# Designing a minibinder against a prephenate dehydrogenase dimerization domain-containing protein

The target is a prephenate dehydrogenase dimerization domain-containing protein from Erysipelotrichales.

Target sequence: LSQHEENSKSAIAMMEQFVSNLGFHSVKIMSPQAHDEIISFTSQLPHVIAVSLIDSDNQKYDTGKYIGDSYRDLTRIANINEDLWTELFFTNKNNLLKSIQGFEDQLDILKKAIKEEDADTLKAMFIESSKRRKNLEK

Starting minibinder: GDFTFEVFEALRDAGWRITYLEDDREMRLTFRADDELVIEATGPAEDARDLREPPIPFEDEDYEEAYEVFIDILRAALR

Computed backbone of the complex, before any changes:
Amino acid sequence: LSQHEENSKSAIAMMEQFVSNLGFHSVKIMSPQAHDEIISFTSQLPHVIAVSLIDSDNQKYDTGKYIGDSYRDLTRIANINEDLWTELFFTNKNNLLKSIQGFEDQLDILKKAIKEEDADTLKAMFIESSKRRKNLEK
Amino acid sequence: GDFTFEVFEALRDAGWRITYLEDDREMRLTFRADDELVIEATGPAEDARDLREPPIPFEDEDYEEAYEVFIDILRAALR
Repeated sequence: LSQHEENSKSAIAMMEQFVSNLGFHSVKIMSPQAHDEIISFTSQLPHVIAVSLIDSDNQKYDTGKYIGDSYRDLTRIANINEDLWTELFFTNKNNLLKSIQGFEDQLDILKKAIKEEDADTLKAMFIESSKRRKNLEK
Repeated sequence: GDFTFEVFEALRDAGWRITYLEDDREMRLTFRADDELVIEATGPAEDARDLREPPIPFEDEDYEEAYEVFIDILRAALR
């Protein structure tokens, strides 16, 4: 290995041990572009969805008296630091908007299937969703 | 502790951006070297620790030399 390659391997190992001692269990190394694309979908979009879900409540009913685990789980991260997350969203705006668009497209398909009572489409979406969710556990 | 602070300070002096995010279940610490590299650490928020003293690798004599090299690599990454 070149001196630069050997130094890089030592630095990465040192960082991994350092963060492990701070309590972190997983370390990933990636390009900034890959990181920004990944977090737009795996972190930022979920926060967009949680905030939008809780804010969409017209408050006709006292929602807190009627919630179960599904609503509680989906809105858990809606308790958001407004200054920090505003900056995070703007810094990654283009990737985030693409992720939001992809979610909106899937939501539109679901809405249309419901409106038209298209059972075949709904069932296919649920089967695919279950398959994808199970694959995350591998 | 003082050692953790010194590492973060050295990284910031070398131009790294450090971002910490935490909710009630997960913590995430991201080190970003400009347009070159991201190192991202995740873990349960309940396992967060403050370090009062350097961890064992930072106290090793061989590690001390690797630490100097590590800092030099980080400084060079921003040129």

All structures and binding effects described here are computed predictions that only experiments could confirm.

## The binder's loops and their surroundings

Relative to the starting design, our incumbent, Arg25→Thr with Arg49→Trp makes the minibinder a far poorer predicted binder. Both positions lie in loops. Binder Arg25 rests against target Arg76 despite their like charges, whereas threonine hardly reaches it. Trp49 keeps the arginine's packing and backbone hydrogen bond with target Leu22. Elsewhere, binder Asp23 loses its salt bridge to target Arg76, Asp47 its hydrogen bond to target His25, and Met27 its contact with target Gly23. Removing an apparent repulsion does not pay here, perhaps because neighbouring interactions are disturbed.

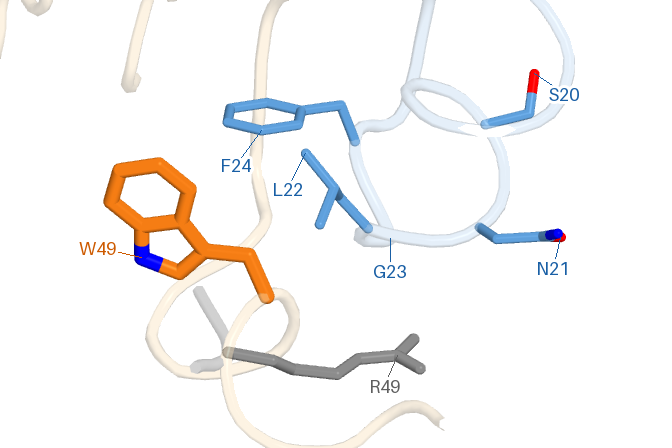
Arg49→Trp beside target Asn21, Leu22 and Gly23, with the old side chain gray, the new one orange and target residues blue. Dashes in these pictures mark polar contacts in a single prediction; only those that persist from model to model count as bonds in the text.

Ala48→Gln with Tyr67→His makes the predicted interaction weaker than the incumbent's. The binder's loop residue Ala48 only grazes target Leu22, and glutamine makes no consistent contact. Position 67, in the binder's second helix, has no stable hold on the target with either side chain. The contacts do little to explain this decline.

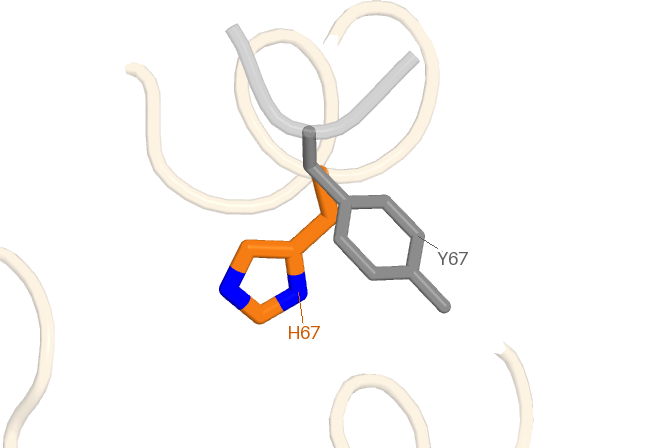
Tyr67→His, with the old binder laid onto the new pose and no target residue near enough to draw.

## The binder's sheet and the helix beside it

Against the target, Leu37→Lys with Ala48→Phe makes for a much worse predicted binder. In the incumbent, Leu37 of the third strand packs against target Ile29. The variant has no reliable binding pose, so its contacts cannot be read. A charge beside a hydrophobic residue could be costly, as could a large ring in place of the loop's alanine.

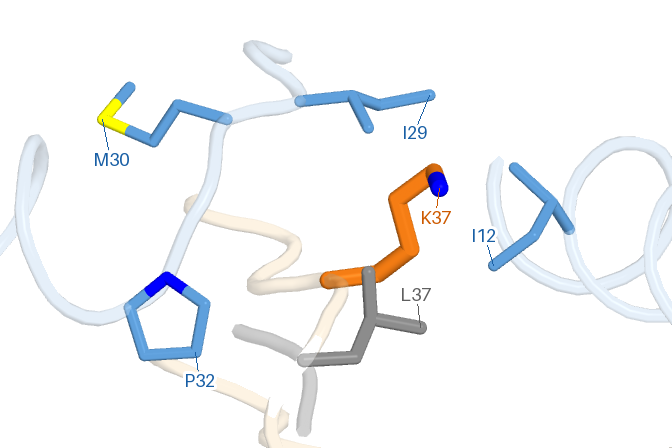
Leu37→Lys near target Ile12, Ile29, Met30 and Pro32.

For Tyr20→Met with Val69→Ala, the predicted binding outlook is negative. Tyr20, in the binder's first strand, brushes target Phe24 and Leu84, while methionine brushes only Leu84. Position 69, in the second helix, makes no lasting target contact either way. Binder Met27 also loses target Gly23, and Asp47 loses its hydrogen bond to target His25. These distant changes suggest a shift in how the binder sits.

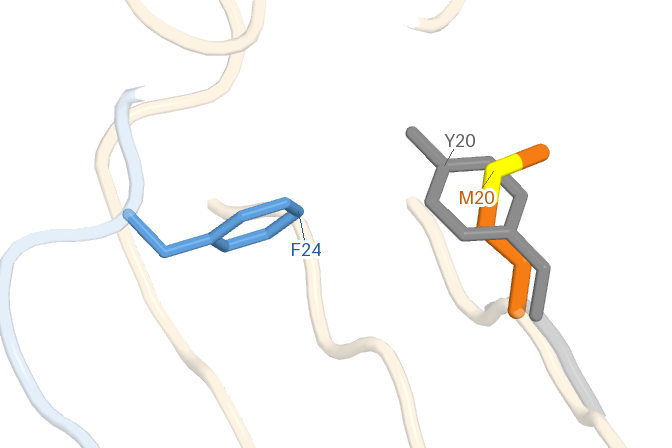
Tyr20→Met near target Phe24.

The predicted affinity conferred by Asp34→Ser with Tyr63→Trp trails the incumbent's by a wide margin. Binder Asp34, in a loop, merely skims target Pro32, and Tyr63, in the second helix, has no persistent target contact. Yet the variant cannot be placed on the target with confidence. The old contacts offer no explanation, though an effect on the binder's own fold is possible.

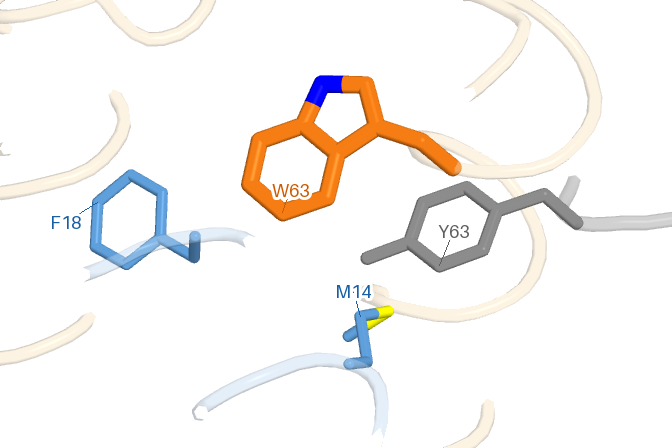
Tyr63→Trp near target Met14 and Phe18, with the variant laid onto the earlier design's pose.

As a variant of the incumbent, Leu21→Lys with Ala41→Ile is predicted to be a far weaker binder. Leu21, in the binder's first strand, lies against target Leu84, Trp85 and Leu88. Ala41, in the third strand, fits against target Val19 and Phe24. No dependable pose emerges for the variant. Lysine brings charge to an oily patch, and branched isoleucine may not fit where a methyl group does, so either could be responsible.

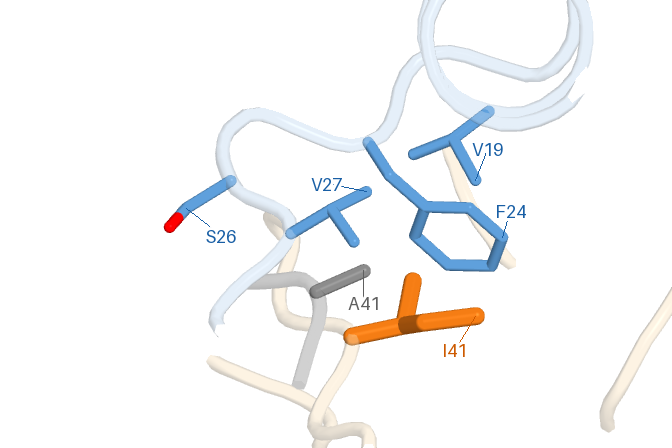
Ala41→Ile among target Val19, Phe24, Ser26 and Val27.

Relative to the incumbent, Phe31→His with Glu40→Asp gives a much poorer binder in the prediction. Phe31, in the binder's second strand, covers target Met15 and Val19. Glu40, in the third, hydrogen-bonds to target His35 and pairs its backbone with target Lys28. The variant's pose is uncertain. Histidine keeps a ring but is more polar, while aspartate keeps the charge but shortens its reach.

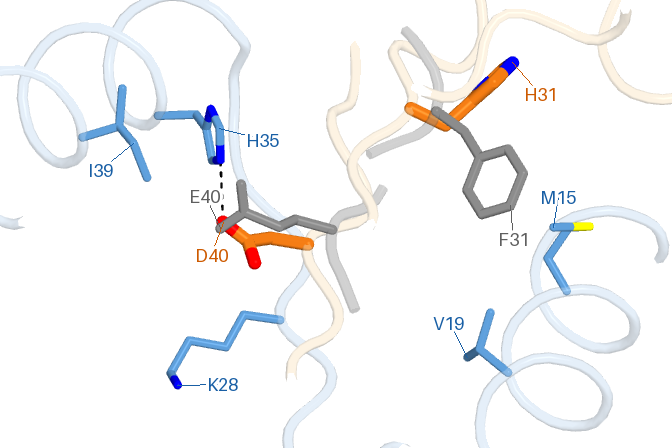
Phe31→His and Glu40→Asp with target Met15, Val19, Lys28 and His35.

Phe31→Gln with Glu40→Leu makes the modelled interaction far weaker than the incumbent's, again without a trustworthy pose. Glutamine puts a polar amide against target Met15 and Val19, and leucine's side chain cannot hydrogen-bond to target His35. Both designs at these positions fit a need for hydrophobic bulk at 31, a long polar side chain at 40, or both. Neither separates the possibilities.

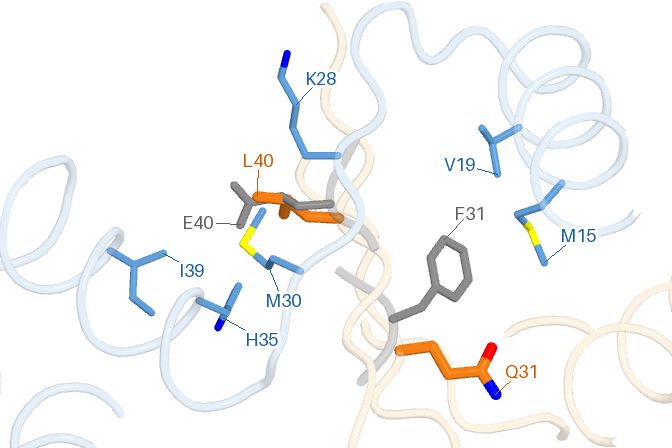
Phe31→Gln and Glu40→Leu with target Met15, Val19, Lys28 and His35.

Against the target, Arg32→Gln with Arg49→His makes for a worse predicted binder. In the binder's second strand, Gln32 still leans on target Pro32 but, being neutral, gives up the salt bridge to target Asp36. His49 loses the backbone hydrogen bond to target Leu22 and only grazes that residue and Asn21. New packing, of binder Thr4 on target Leu22 and binder Phe70 on target Phe18, apparently fails to compensate.

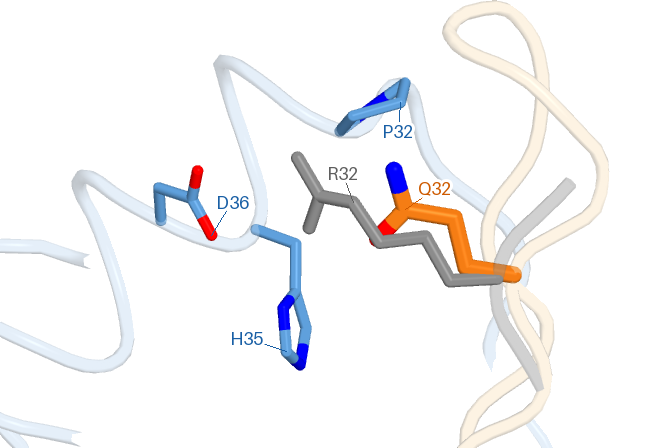
Arg32→Gln beside target Pro32, His35 and Asp36.

## Around the target's first helix and the loop after it

For Ala48→Val with Ile73→Gln, the predicted binding outlook is positive, and this design becomes the incumbent. Where binder Ala48 only skimmed target Leu22, valine packs against target Phe24. Gln73, in the second helix, settles against target Met14, where isoleucine had no steady contact. Binder Val7, Ile39 and Ala77 also gain contacts with target Met15, Ile12 and Ser10, respectively, although Met27 loses target Gly23. Compact, nonpolar valine may suit this spot better than the earlier glutamine or phenylalanine, but Gln73 could just as well account for the gain.

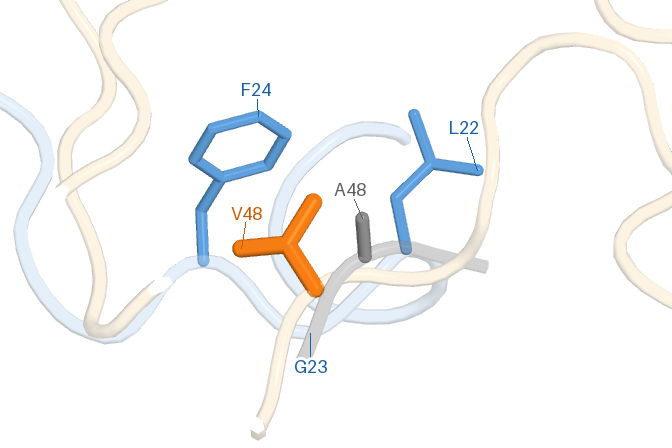
Ala48→Val beside target Leu22, Gly23 and Phe24.

The affinity expected from Val7→Met with Gly43→Ile falls far short of the new incumbent's. Met7, in the binder's first helix, keeps valine's contacts with target Met15 and Phe18. In the third strand, Gly43 lightly touches target Phe24 and His25, and isoleucine now packs on Phe24. However, binder Val48 loses that same ring, and Arg49 loses both its packing and its backbone hydrogen bond with target Leu22. Bulk at 43 plausibly displaces the loop, so a new contact can cost more than it brings.

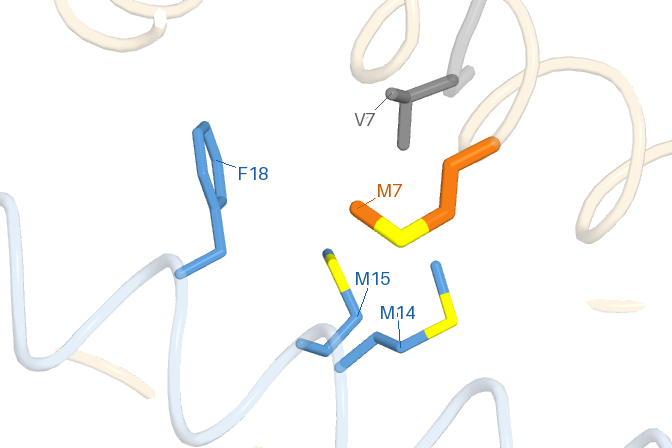
Val7→Met against target Met14, Met15 and Phe18.

As a variant of the incumbent, Glu65→Arg with Phe70→Trp is predicted to be about equally effective. Both sit in the binder's second helix. Position 65 has no sustained target contact with either charge. Phe70 rests on target Met14, and the larger tryptophan also reaches target Phe18. The extra contact brings no evident advantage, and neither substitution is kept.

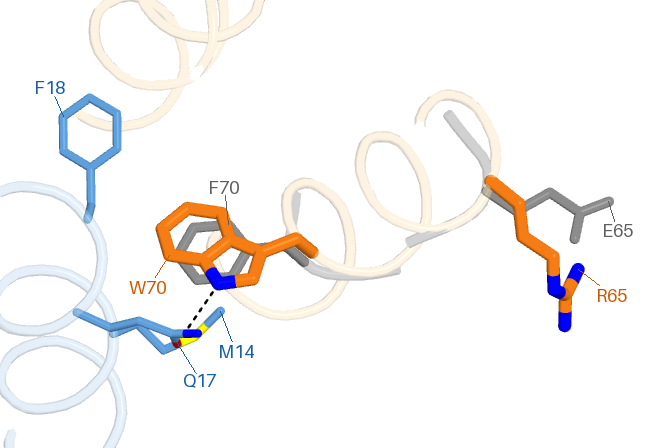
Phe70→Trp and Glu65→Arg, with target Met14, Gln17 and Phe18.

Relative to the incumbent, Phe70→Trp with Ala77→Leu gives a roughly equivalent predicted binder. Binder Trp70 again spans target Met14 and Phe18. Farther along the helix, Leu77 keeps alanine's contacts with target Ser10 and Ala11 and adds target Asn7. There seems to be room for leucine, but this partly polar surface may offer it little reward. The incumbent stays.

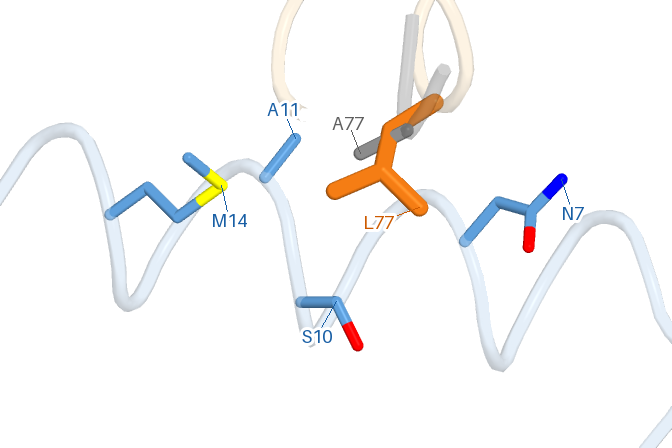
Ala77→Leu against target Asn7, Ser10, Ala11 and Met14.

Thr4→Trp with Glu36→Ile makes the computed interaction weaker than the incumbent's. Trp4, in the binder's first helix, packs on target Phe18 just as threonine does. In the third strand, Glu36 brushes target His4 and Pro32, and isoleucine brushes only Pro32. Binder Phe70 also gains target Phe18. These modest changes do not clearly explain the loss.

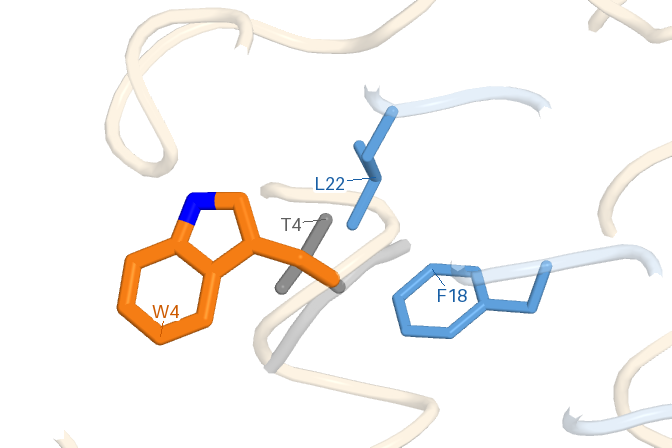
Thr4→Trp near target Phe18 and Leu22.

Against the target, Met27→Ala with Phe70→Trp makes for a better predicted binder, which becomes the incumbent. Ala27, in the binder's second strand, still packs on target Phe24, and Trp70 this time contacts only target Met14, as phenylalanine did. The new contacts arise in a loop, where binder Leu51 meets target Phe18 and Asn21, and Pro55 meets target Gln17. Designs with Trp70 and other partners were neutral, which points toward Ala27 or the combination. A smaller side chain at 27 may let the binder settle closer, but it is never tested alone.

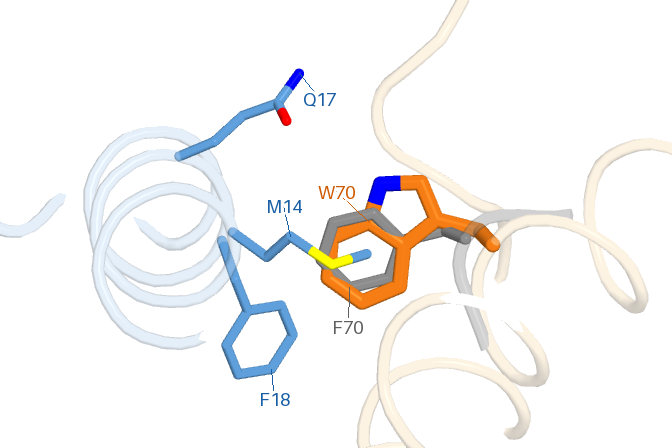
Phe70→Trp beside target Met14, Gln17 and Phe18.

For Thr4→Val with Leu37→Thr, the predicted binding outlook is neutral, and the incumbent stands. Binder Val4, similar in shape to threonine, keeps target Phe18. Thr37 keeps target Ile12, which leucine contacts in this incumbent, so a smaller uncharged residue appears acceptable there. Binder Trp16 and Asp47 gain packing on target Met15 and His25, respectively, while the recent Leu51 and Pro55 contacts disappear. The gains and losses may cancel.

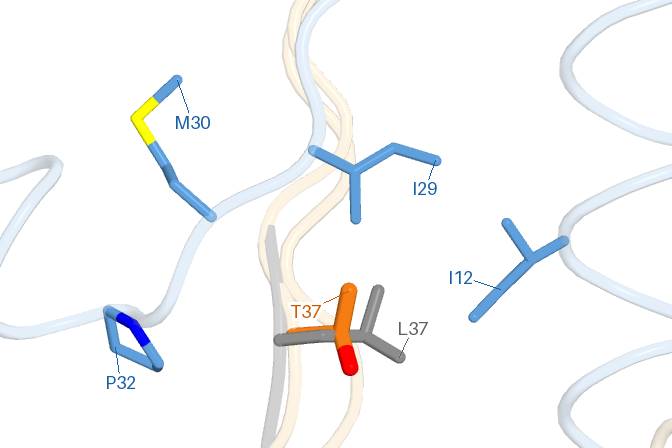
Leu37→Thr near target Ile12, Ile29, Met30 and Pro32.

The predicted affinity conferred by Arg49→Val with Ala77→Leu trails the incumbent's. Binder Val49 retains the packing and backbone hydrogen bond with target Leu22, and Leu77 again adds target Asn7. But binder Ala27 loses target Phe24, and Leu51 loses target Phe18 and Asn21. Since Leu77 was tolerated in an earlier design, suspicion falls on Val49. Every design replacing Arg49 fares worse, though always alongside another substitution, so the arginine may help hold this loop in place.

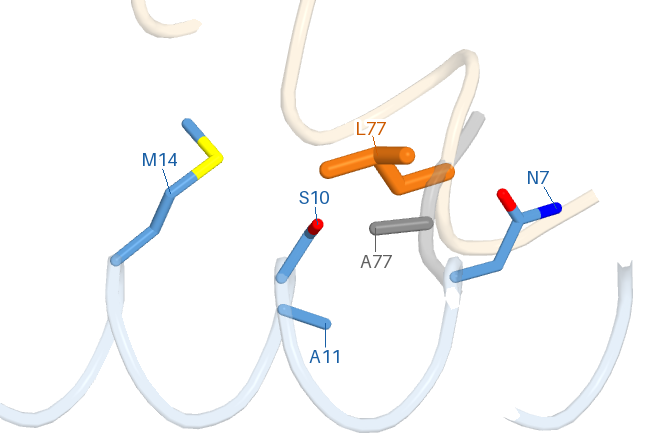
Ala77→Leu beside target Asn7, Ser10, Ala11 and Met14.

## The whole interface

The best design carries Met27→Ala, Ala48→Val, Phe70→Trp and Ile73→Gln. It is predicted to bind far better than the starting design, with a confidently modelled interface.

Final minibinder: GDFTFEVFEALRDAGWRITYLEDDREARLTFRADDELVIEATGPAEDVRDLREPPIPFEDEDYEEAYEVWIDQLRAALR

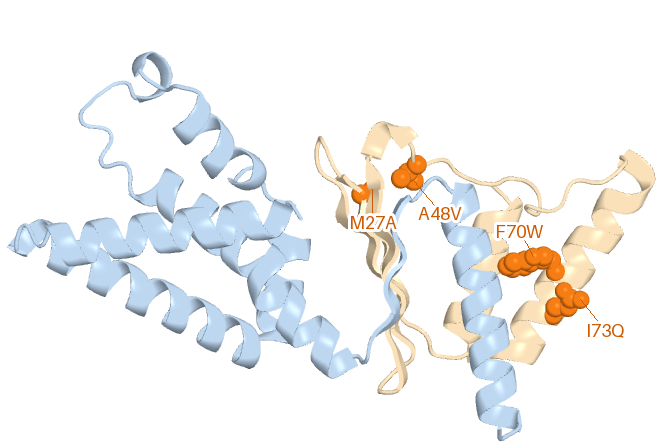
The final complex, with the target pale blue, the binder pale orange and side chains that differ from the start shown as orange spheres.

The predictions favor a binder that pairs a strand with the target's own and covers the hydrophobic surface beside it. Binder Val38, Glu40 and Thr42 make backbone hydrogen bonds along the target stretch from His25 to Met30. Nonpolar Val7, Phe8, Leu11, Phe31 and Ile39 cover target Met15, Phe18 and their neighbours, while binder Leu21 covers target Leu84, Trp85 and Leu88. Target Met14 takes an aromatic ring at binder position 70, with Gln73 and Leu74 alongside.

Around target Phe24, the favored binder residues are small: alanine at 27 and 41, glycine at 43 and valine at 48. The favored polar contacts join binder Asp23 and Asp24 to target Arg76, Arg32 to target Asp36, Glu40 to target His35 and Asp47 to target His25. Binder Arg49 is best kept against target Leu22.

Because substitutions come in pairs, these preferences remain inferences. The predictions argue against lysine at binder positions 21 and 37, polar residues at 31, shortening or removing the acid at 40, and bulk at 41, 43 or 48. They favor side chains that fit without disturbing their neighbours over those that simply touch more of the target.